Student: The target is U6 snRNA phosphodiesterase from Mytilus: MSLLVEYSDSESDVDSESEQAACPKKMKFAEKTDKHPDPKRQQLPLPDSIVKLYDKEEKHEDDSSKHGGRIRTFSHEKGNWATLVFIPYEADNHLTDMVEELLLCLRPLEFNMMEEFHMSLSRTVTIRHHWIQSLIDSLQSKISTLSSFPCEMSKLKFYVNDEKTRSFLALEVASISKTLSKYVQVVDTCFKEFKLQTYYKNPSFHISLAWCVGDVISKISKEKTEELEKIWNTTCEESPELKYFYARKVNCKTGNRVFSFDVTDT

The starting binder is a 115-residue nanobody: QVQLVESGGALVQPGGSLRLSCAASGFTFPIIVIRWYRQAPGKEREWVAGMYPAENATSYEDSVKGRFTISRDDARNTVYLQMNSLKPEDTAVYYCNVMSEGLYWGQGTQVTVSS

A model of the two together, with the target as the first chain:
């Protein structure tokens, strides 16, 4: 029970009617930038180094087998693009070896390692294609004022997405100084400009490690849960560096494209 | 104001030893994690060593394990990196990094290993 948590950043929150009815001409910056589309104005620069880095990862991530939970729980509407804002987590071999141990412990349940690790700062929402650049510009402007910060991973948790089509195993994450709340507030401010659904009021921050088809949480005994936590604790004893990481980037994935924004070092 | 000042960087011959210091001041929250990073010319900054809250919890990047030792003097609020058996590939600017209520970096100290 203590490891069960709803997947707060799942695609299950894709009630998208807010993106269309009230947005197009009442958004201040969208009206200024897109009222009379000028090709020169639509060439507003993204940092070239960030774009080049994530262009290659985006092509690699287009494999549907690697996007299991997100693709399988989300259907695209015409002209609508699935969009998520998150902090990327770059796992090393110590973490991925630990996840492999967790997967073996979970057999016969068929959990699959996440292809990308990340910590969500938003719900997955849908946005119209012609609004994407304006959202990215707003994100870039506001995120550039945020500072990098330390994060601590604490314990394993299970959750099920809202549609109950996927179960997840994750590590709970906290910031020491409420900095995660500031990041969410900035992202929420950007999302409100486009009348997109904002994050949960009492968010649970986590990095998903692995997923399984269906709602399998009731099939995981308390004894198994304790066995999994022992694997995590043993890993932390051997590699204490895994409990701590620095958030330095915010990414926005929309459809198959990933945009990356660096934050300020302090 | 929080301040981290590294010192002890020098030119040394291969096989030599050097001890870096990082003097910390101005912290009002506990120092939780201490790390050393290095950046060689034309390369990205890379993690070298860390000291963590659990008793005797230290970790090292593979290429320095057994040669480098991170330590701490709480009375002086100073962190050390003892570097032994230095190699030319250890040449870099070394940075102290502290996790407290936020992340803090020093200005760096240059280590050059050359014959």
């Amino acid at each position: 029970m203590s490891l069960l948590v709803e997947y707060s950043d799942s695609e299950s929150d894709v009630d998208s009617e807010s993106e269309q009815a009230a947005c197009p001409k009442k958004m201040k910056f969208a009206e200024k930038t897109d009222k009379h589309p000028d090709p020169k104005r639509q060439q507003l620069p993204l940092p070239d180094s960030i774009v080049k880095l994530y262009d290659k990862e985006e092509k690699h991530e287009d494999d549907s087998s690697k996007h299991g939970g997100r693709i399988r729980t989300f259907s695209h509407e015409k002209g609508n693009w699935a969009t998520l804002v998150f902090i990327p987590y770059e796992a090393d071999n110590h973490l991925t070896d630990m996840v492999e141990e967790l997967l073996l412990c979970l057999r016969p349940l068929e959990f699959n390692m996440m292809e990308e690790f990340h910590m969500s700062l938003s719900r997955t929402v849908t946005i119209r294609h012609h609004w994407i650049q304006s959202l990215i510009d707003s994100l870039q402007s506001k995120i550039s004022t945020l500072s990098s910060f330390p994060c601590e991973m604490s314990k394993l948790k299970f959750y099920v997405n809202d549609e109950k089509t996927r179960s997840f195993l994750a590590l709970e994450v906290a910031s020491i100084s409420k900095t995660l709340s500031k990041y969410v507030q900035v992202v929420d401010t950007c999302f409100k400009e486009f009348k997109l659904q904002t994050y949960y009021k009492n968010p649970s921050f986590h990095i998903s490690l692995a997923w399984c088809v269906g709602d399998v949480i009731s099939k995981i005994s308390k004894e198994k849960t304790e066995e999994l936590e022992k694997i995590w604790n043993t890993t932390c004893e051997e590699s204490p560096e895994l409990k701590y990481f620095y958030a330095r980037k915010v990414n926005c994935k929309t459809g198959n494209r990933v945009f990356s924004f660096d934050v300020t070092d302090t | 104001q929080v301040q981290l000042v590294e010192s002890g960087g020098a030119l040394v011959q291969p096989g030599g030893s050097l001890r870096l210091s990082c003097a910390a001041s101005g912290f009002t929250f506990p120092i939780i994690v201490i790390r050393w990073y290095r950046q060689a010319p034309g390369k990205e900054r890379e993690w070298v060593a860390g000291m963590y809250p659990a008793e005797n919890a230290t970790s090292y990047e593979d290429s320095v394990k057994g040669r480098f030792t991170i330590s701490r003097d709480d009375a002086r609020n100073t962190v050390y990196l003892q570097m032994n058996s230095l190699k030319p590939e250890d040449t870099a600017v070394y940075y102290c990094n502290v996790m407290s209520e936020g992340l803090y970096w020093g200005q760096g100290t240059q280590v050059t290993v050359s014959s």

Where do they meet?

Tutor: Mostly near the target's C-terminal end. Numbering runs sequentially along each chain, without an antibody scheme. The binder's CDR2 covers target P240 and E241, on a helix, and Y244, on a strand. CDR1 also reaches Y244, plus I176 in a target loop. CDR3 lies against target strand residues F149, P150, Y244 and Y246 and hydrogen-bonds to the terminal T266. All structures and shifts in binding here are computed, with no measurement to confirm them.

Student: The first round changes the binder's CDR1 with R35T. What happens?

Tutor: Predicted affinity increases. The arginine hydrogen-bonds to the backbone of target Y244, whereas threonine only grazes Y246. The pose shifts, bringing binder F29 against target I176. Perhaps the shorter side chain allows a fit worth more than the lost bond. This design becomes the template, the running best on which changes are made.

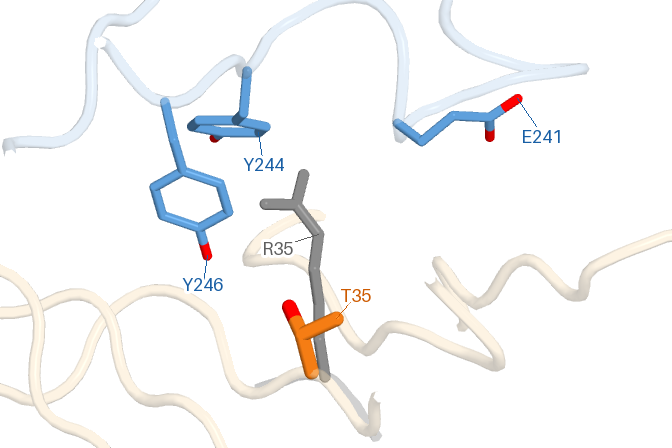
R35T is shown with the old side chain in gray, the new one in orange, and target E241, Y244 and Y246 in blue. Only one of the repeated predictions is pictured each time, with dashes for its possible hydrogen bonds; the text counts only contacts that most of the models share.

Student: What about T58I, in CDR2?

Tutor: It is predicted to improve binding, and joins the template. Threonine only brushes target P240, and isoleucine has no lasting contact, so the benefit is probably indirect. As the pose adjusts, binder Y37, N97 and W105 settle against target Y246, while binder F29 leaves I176.

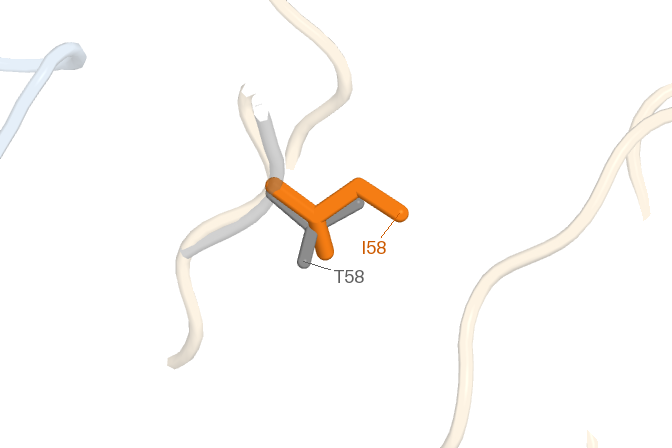
T58I is shown with no target residue near enough to draw.

Student: And I32M, in CDR1?

Tutor: That variant is predicted to bind much worse, so I32 stays. Both side chains touch target I176, but the nanobody takes a different pose. Branched isoleucine may brace the loop better than flexible methionine, though the contact alone doesn't explain the loss.

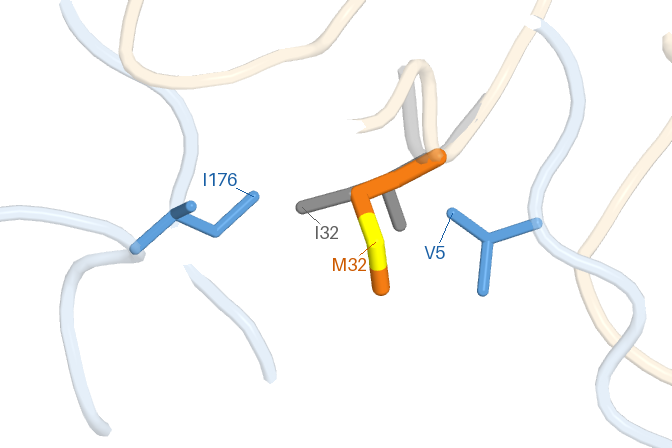
I32M appears beside target V5 and I176.

Student: How does S59N fare in CDR2?

Tutor: The predicted effect is negative. Serine rests on target P240 and hydrogen-bonds to E241. Asparagine keeps both interactions, also leans on E241 and bonds to the backbone of target E238, but in a different pose. The added contacts may come at the expense of the overall fit. The template keeps serine.

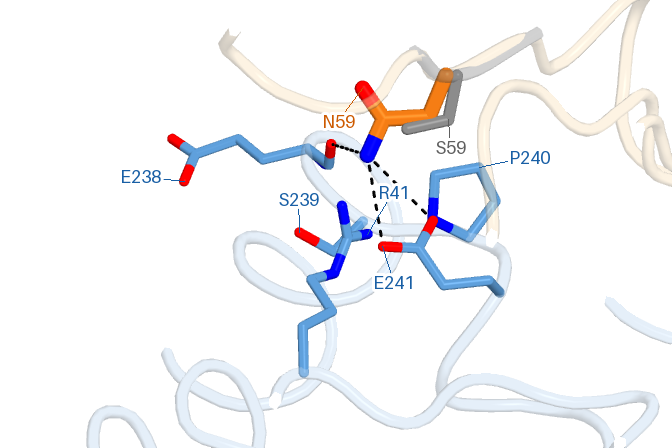
S59N is drawn with target R41, E238, S239, P240 and E241.

Student: What does Y52T do in the same loop?

Tutor: It is predicted to impair binding severely. The tyrosine spans target P240, E241 and Y244, and with threonine no reliable pose emerges. Aromatic rings pack well against proline and other rings, and threonine is probably too small to bridge them. Y52 stays.

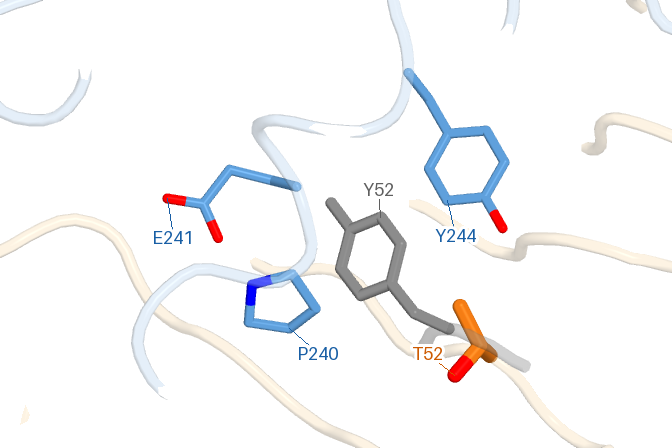
Y52T is overlaid on the earlier pose, by target P240, E241 and Y244.

Student: Over in CDR3, what comes of L103V?

Tutor: Predicted affinity increases greatly, and valine enters the template. Like leucine, it sits against target S148, F149, P150 and Y246, a largely nonpolar patch. Its backbone also makes hydrogen bonds to target T266, including a backbone-to-backbone one, which the previous template lacks. With the shifted pose, binder M99 gains target F245, while binder Y37 and N97 lose their contacts with Y246, including N97's hydrogen bond. Being a carbon shorter, valine plausibly lets the backbones approach while still covering the patch.

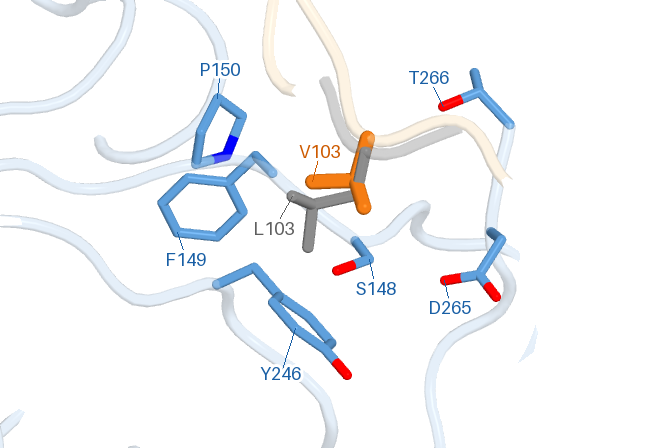
L103V is shown among target S148, F149, P150, Y246, D265 and T266.

Student: And V103H at that position?

Tutor: This is predicted to diminish binding sharply, so valine remains. The pose is different, and histidine merely skims target Y244, with none of valine's packing or bonds to T266. A larger, polar ring seems a poor match for this patch.

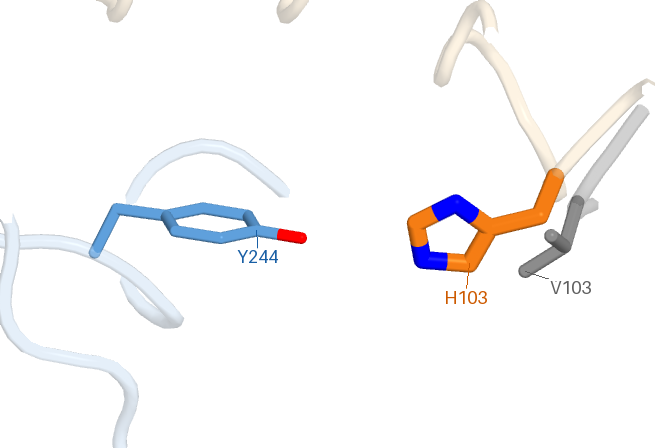
V103H appears with target Y244.

Student: Back in CDR2, what about Y52R?

Tutor: Predicted affinity decreases steeply, and the template stands. Tyrosine's contacts with target P240, E241 and Y244 give way to a complex that cannot be modelled with confidence. Arginine has reach, and could in principle pair with E241, but that apparently cannot replace a rigid ring.

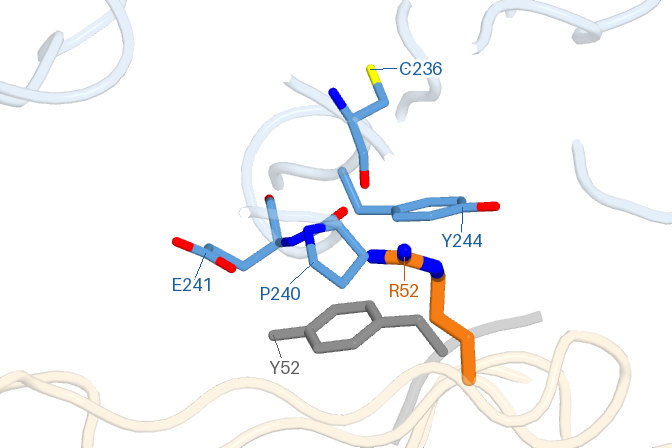
Y52R is overlaid on the earlier pose, by target C236, P240, E241 and Y244.

Student: What happens next door with P53M?

Tutor: The predicted effect is strongly negative. Proline lies against target Y244, while the methionine variant has no dependable placement. Proline restricts the backbone, so it may shape CDR2 as well as supply a contact. It stays.

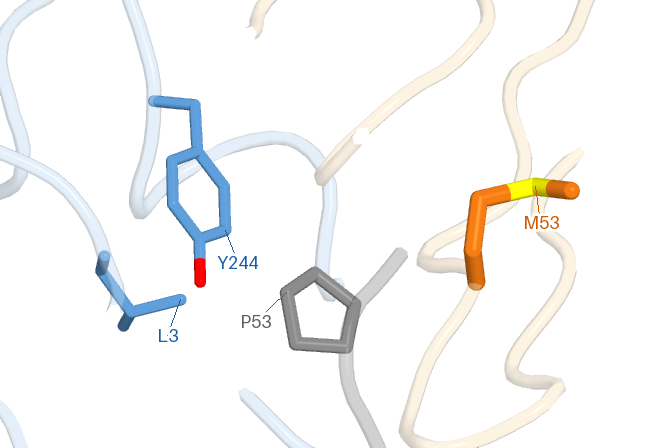
P53M is overlaid on the earlier pose, near target L3 and Y244.

Student: And P53L?

Tutor: It too is predicted to bind far worse, and is dropped. Proline's fit against target Y244 is again replaced by an uncertain pose. Leucine and methionine are both hydrophobic, which suggests that proline's compactness or rigidity is what matters.

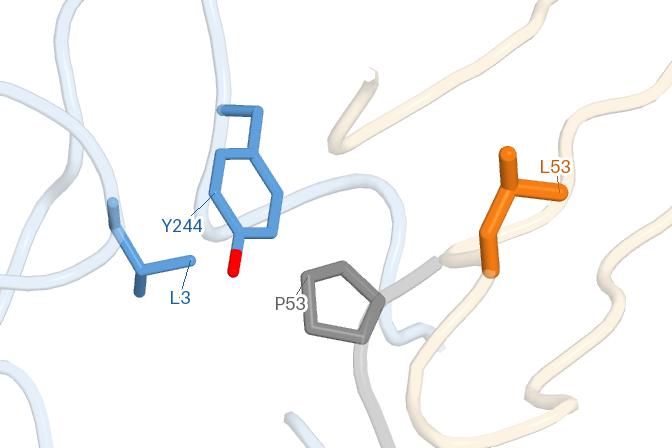
Target L3 and Y244 accompany P53L, set onto the earlier pose.

Student: How does the round with Y52H go?

Tutor: Histidine is predicted to impair binding greatly, so tyrosine is retained. No convincing pose is found. Although aromatic, histidine is smaller and more polar, and may be unable to cover target P240, E241 and Y244 together.

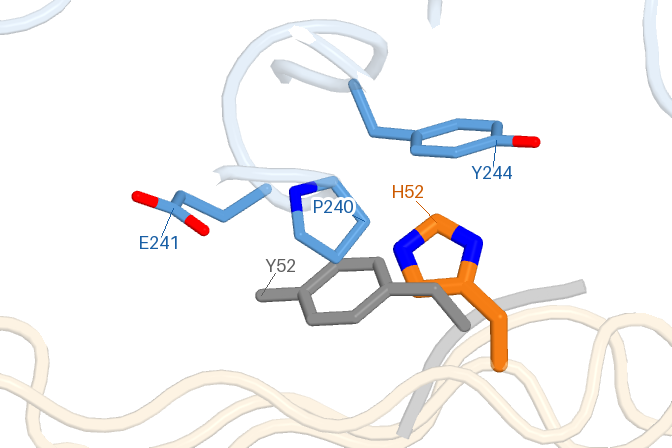
Y52H is set onto the earlier pose, beside target P240, E241 and Y244.

Student: What about S59Y?

Tutor: Predicted affinity decreases by a wide margin, leaving the template as it is. Serine fits beside target P240 and bonds to E241, but the tyrosine variant cannot be placed reliably. Taken with asparagine, this suggests there is little room beside the helix.

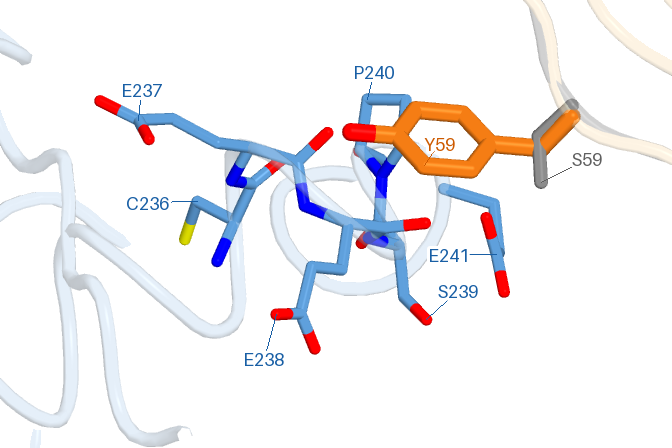
S59Y is overlaid on the earlier pose, along target C236 through E241.

Student: And A57E, also in CDR2?

Tutor: It is predicted to diminish binding heavily, and alanine stays. Either residue touches target P240, so the contacts don't explain it. Possibly a carboxylate is costly to bury against proline, near the acidic target residues E238 and E241.

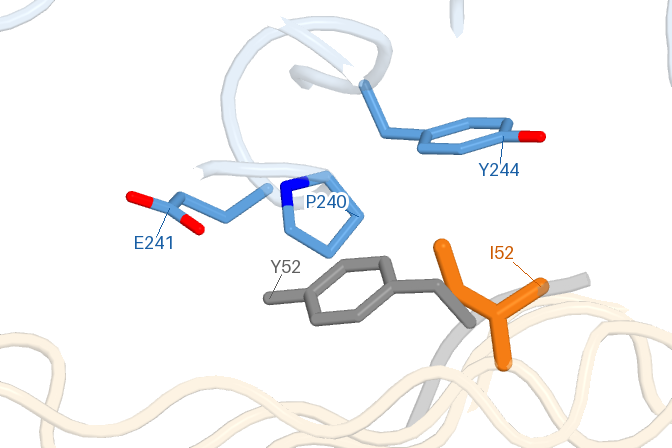
Y52I is overlaid on the earlier pose, by target P240, E241 and Y244.

Student: The round just before A57E tries Y52I on the same template. How does that compare?

Tutor: Its predicted effect is also strongly negative, so neither change is kept. Isoleucine yields no trustworthy pose, suggesting that hydrophobic bulk alone cannot replace tyrosine's flat ring across target P240, E241 and Y244. A57E, by contrast, still has a modelled contact with P240.

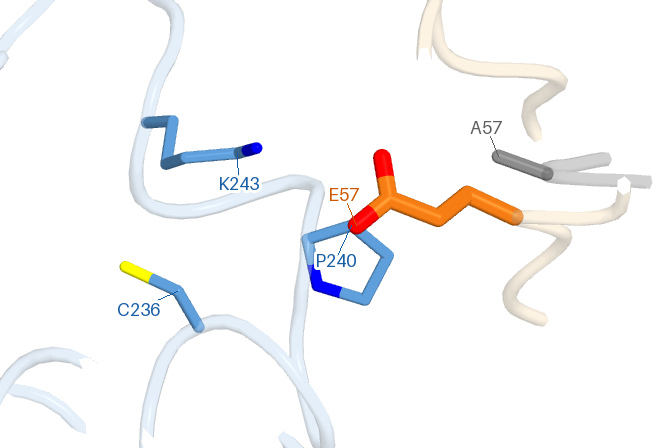
A57E is drawn with target C236, P240 and K243.

Student: What does Y52F do?

Tutor: The variant is predicted to bind much worse, and Y52 remains. Phenylalanine still contacts target P240, E241 and Y244, though the pose shifts. Only the hydroxyl is removed, so it appears to matter, but the modelled contacts show no hydrogen bond from it to the target to explain why.

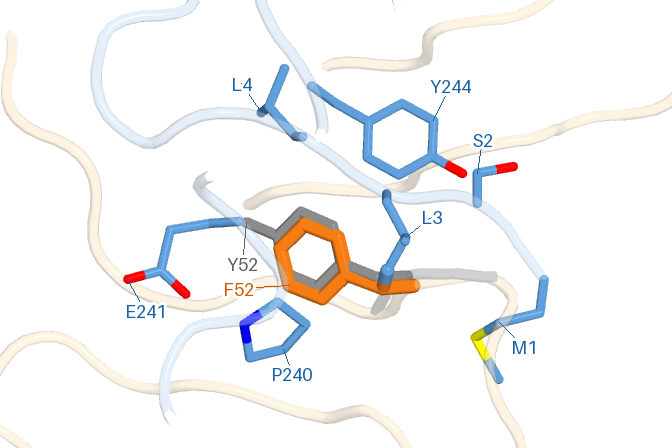
Y52F is shown with target M1 through L4, P240, E241 and Y244.

Student: Which design comes out best overall?

Tutor: The one carrying R35T, T58I and L103V, which has a confidently modelled interface and is predicted to bind far better than the start: QVQLVESGGALVQPGGSLRLSCAASGFTFPIIVITWYRQAPGKEREWVAGMYPAENAISYEDSVKGRFTISRDDARNTVYLQMNSLKPEDTAVYYCNVMSEGVYWGQGTQVTVSS

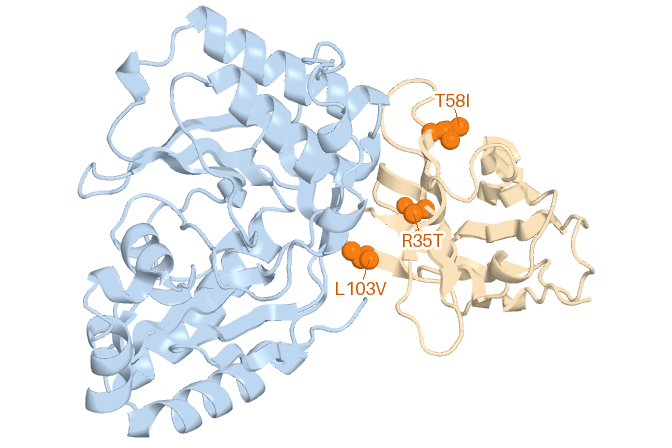
The whole final complex is shown with the target pale blue, the binder pale orange, and side chains that differ from the start as orange spheres.

Student: So what does this target want from a binder?

Tutor: The predictions favor close packing on two neighboring patches. Around target P240, E241 and Y244, they favor a CDR2 with tyrosine at 52, proline at 53, a small uncharged alanine at 57 and a small hydrogen-bonding serine at 59. Binder V33 and W47 add contacts to Y244 and E241, respectively.

Around target F149, P150 and Y246, they favor a compact, nonpolar valine at binder 103, with its backbone bonded to target T266 and binder M99, Y104 and W105 packing nearby. Threonine at 35 and isoleucine at 58 seem to help indirectly, through the pose.

They disfavor replacing binder Y52, even with phenylalanine, or swapping P53 for a larger hydrophobic residue. They also argue against methionine at 32, glutamate at 57, extra bulk at 59 and histidine at 103.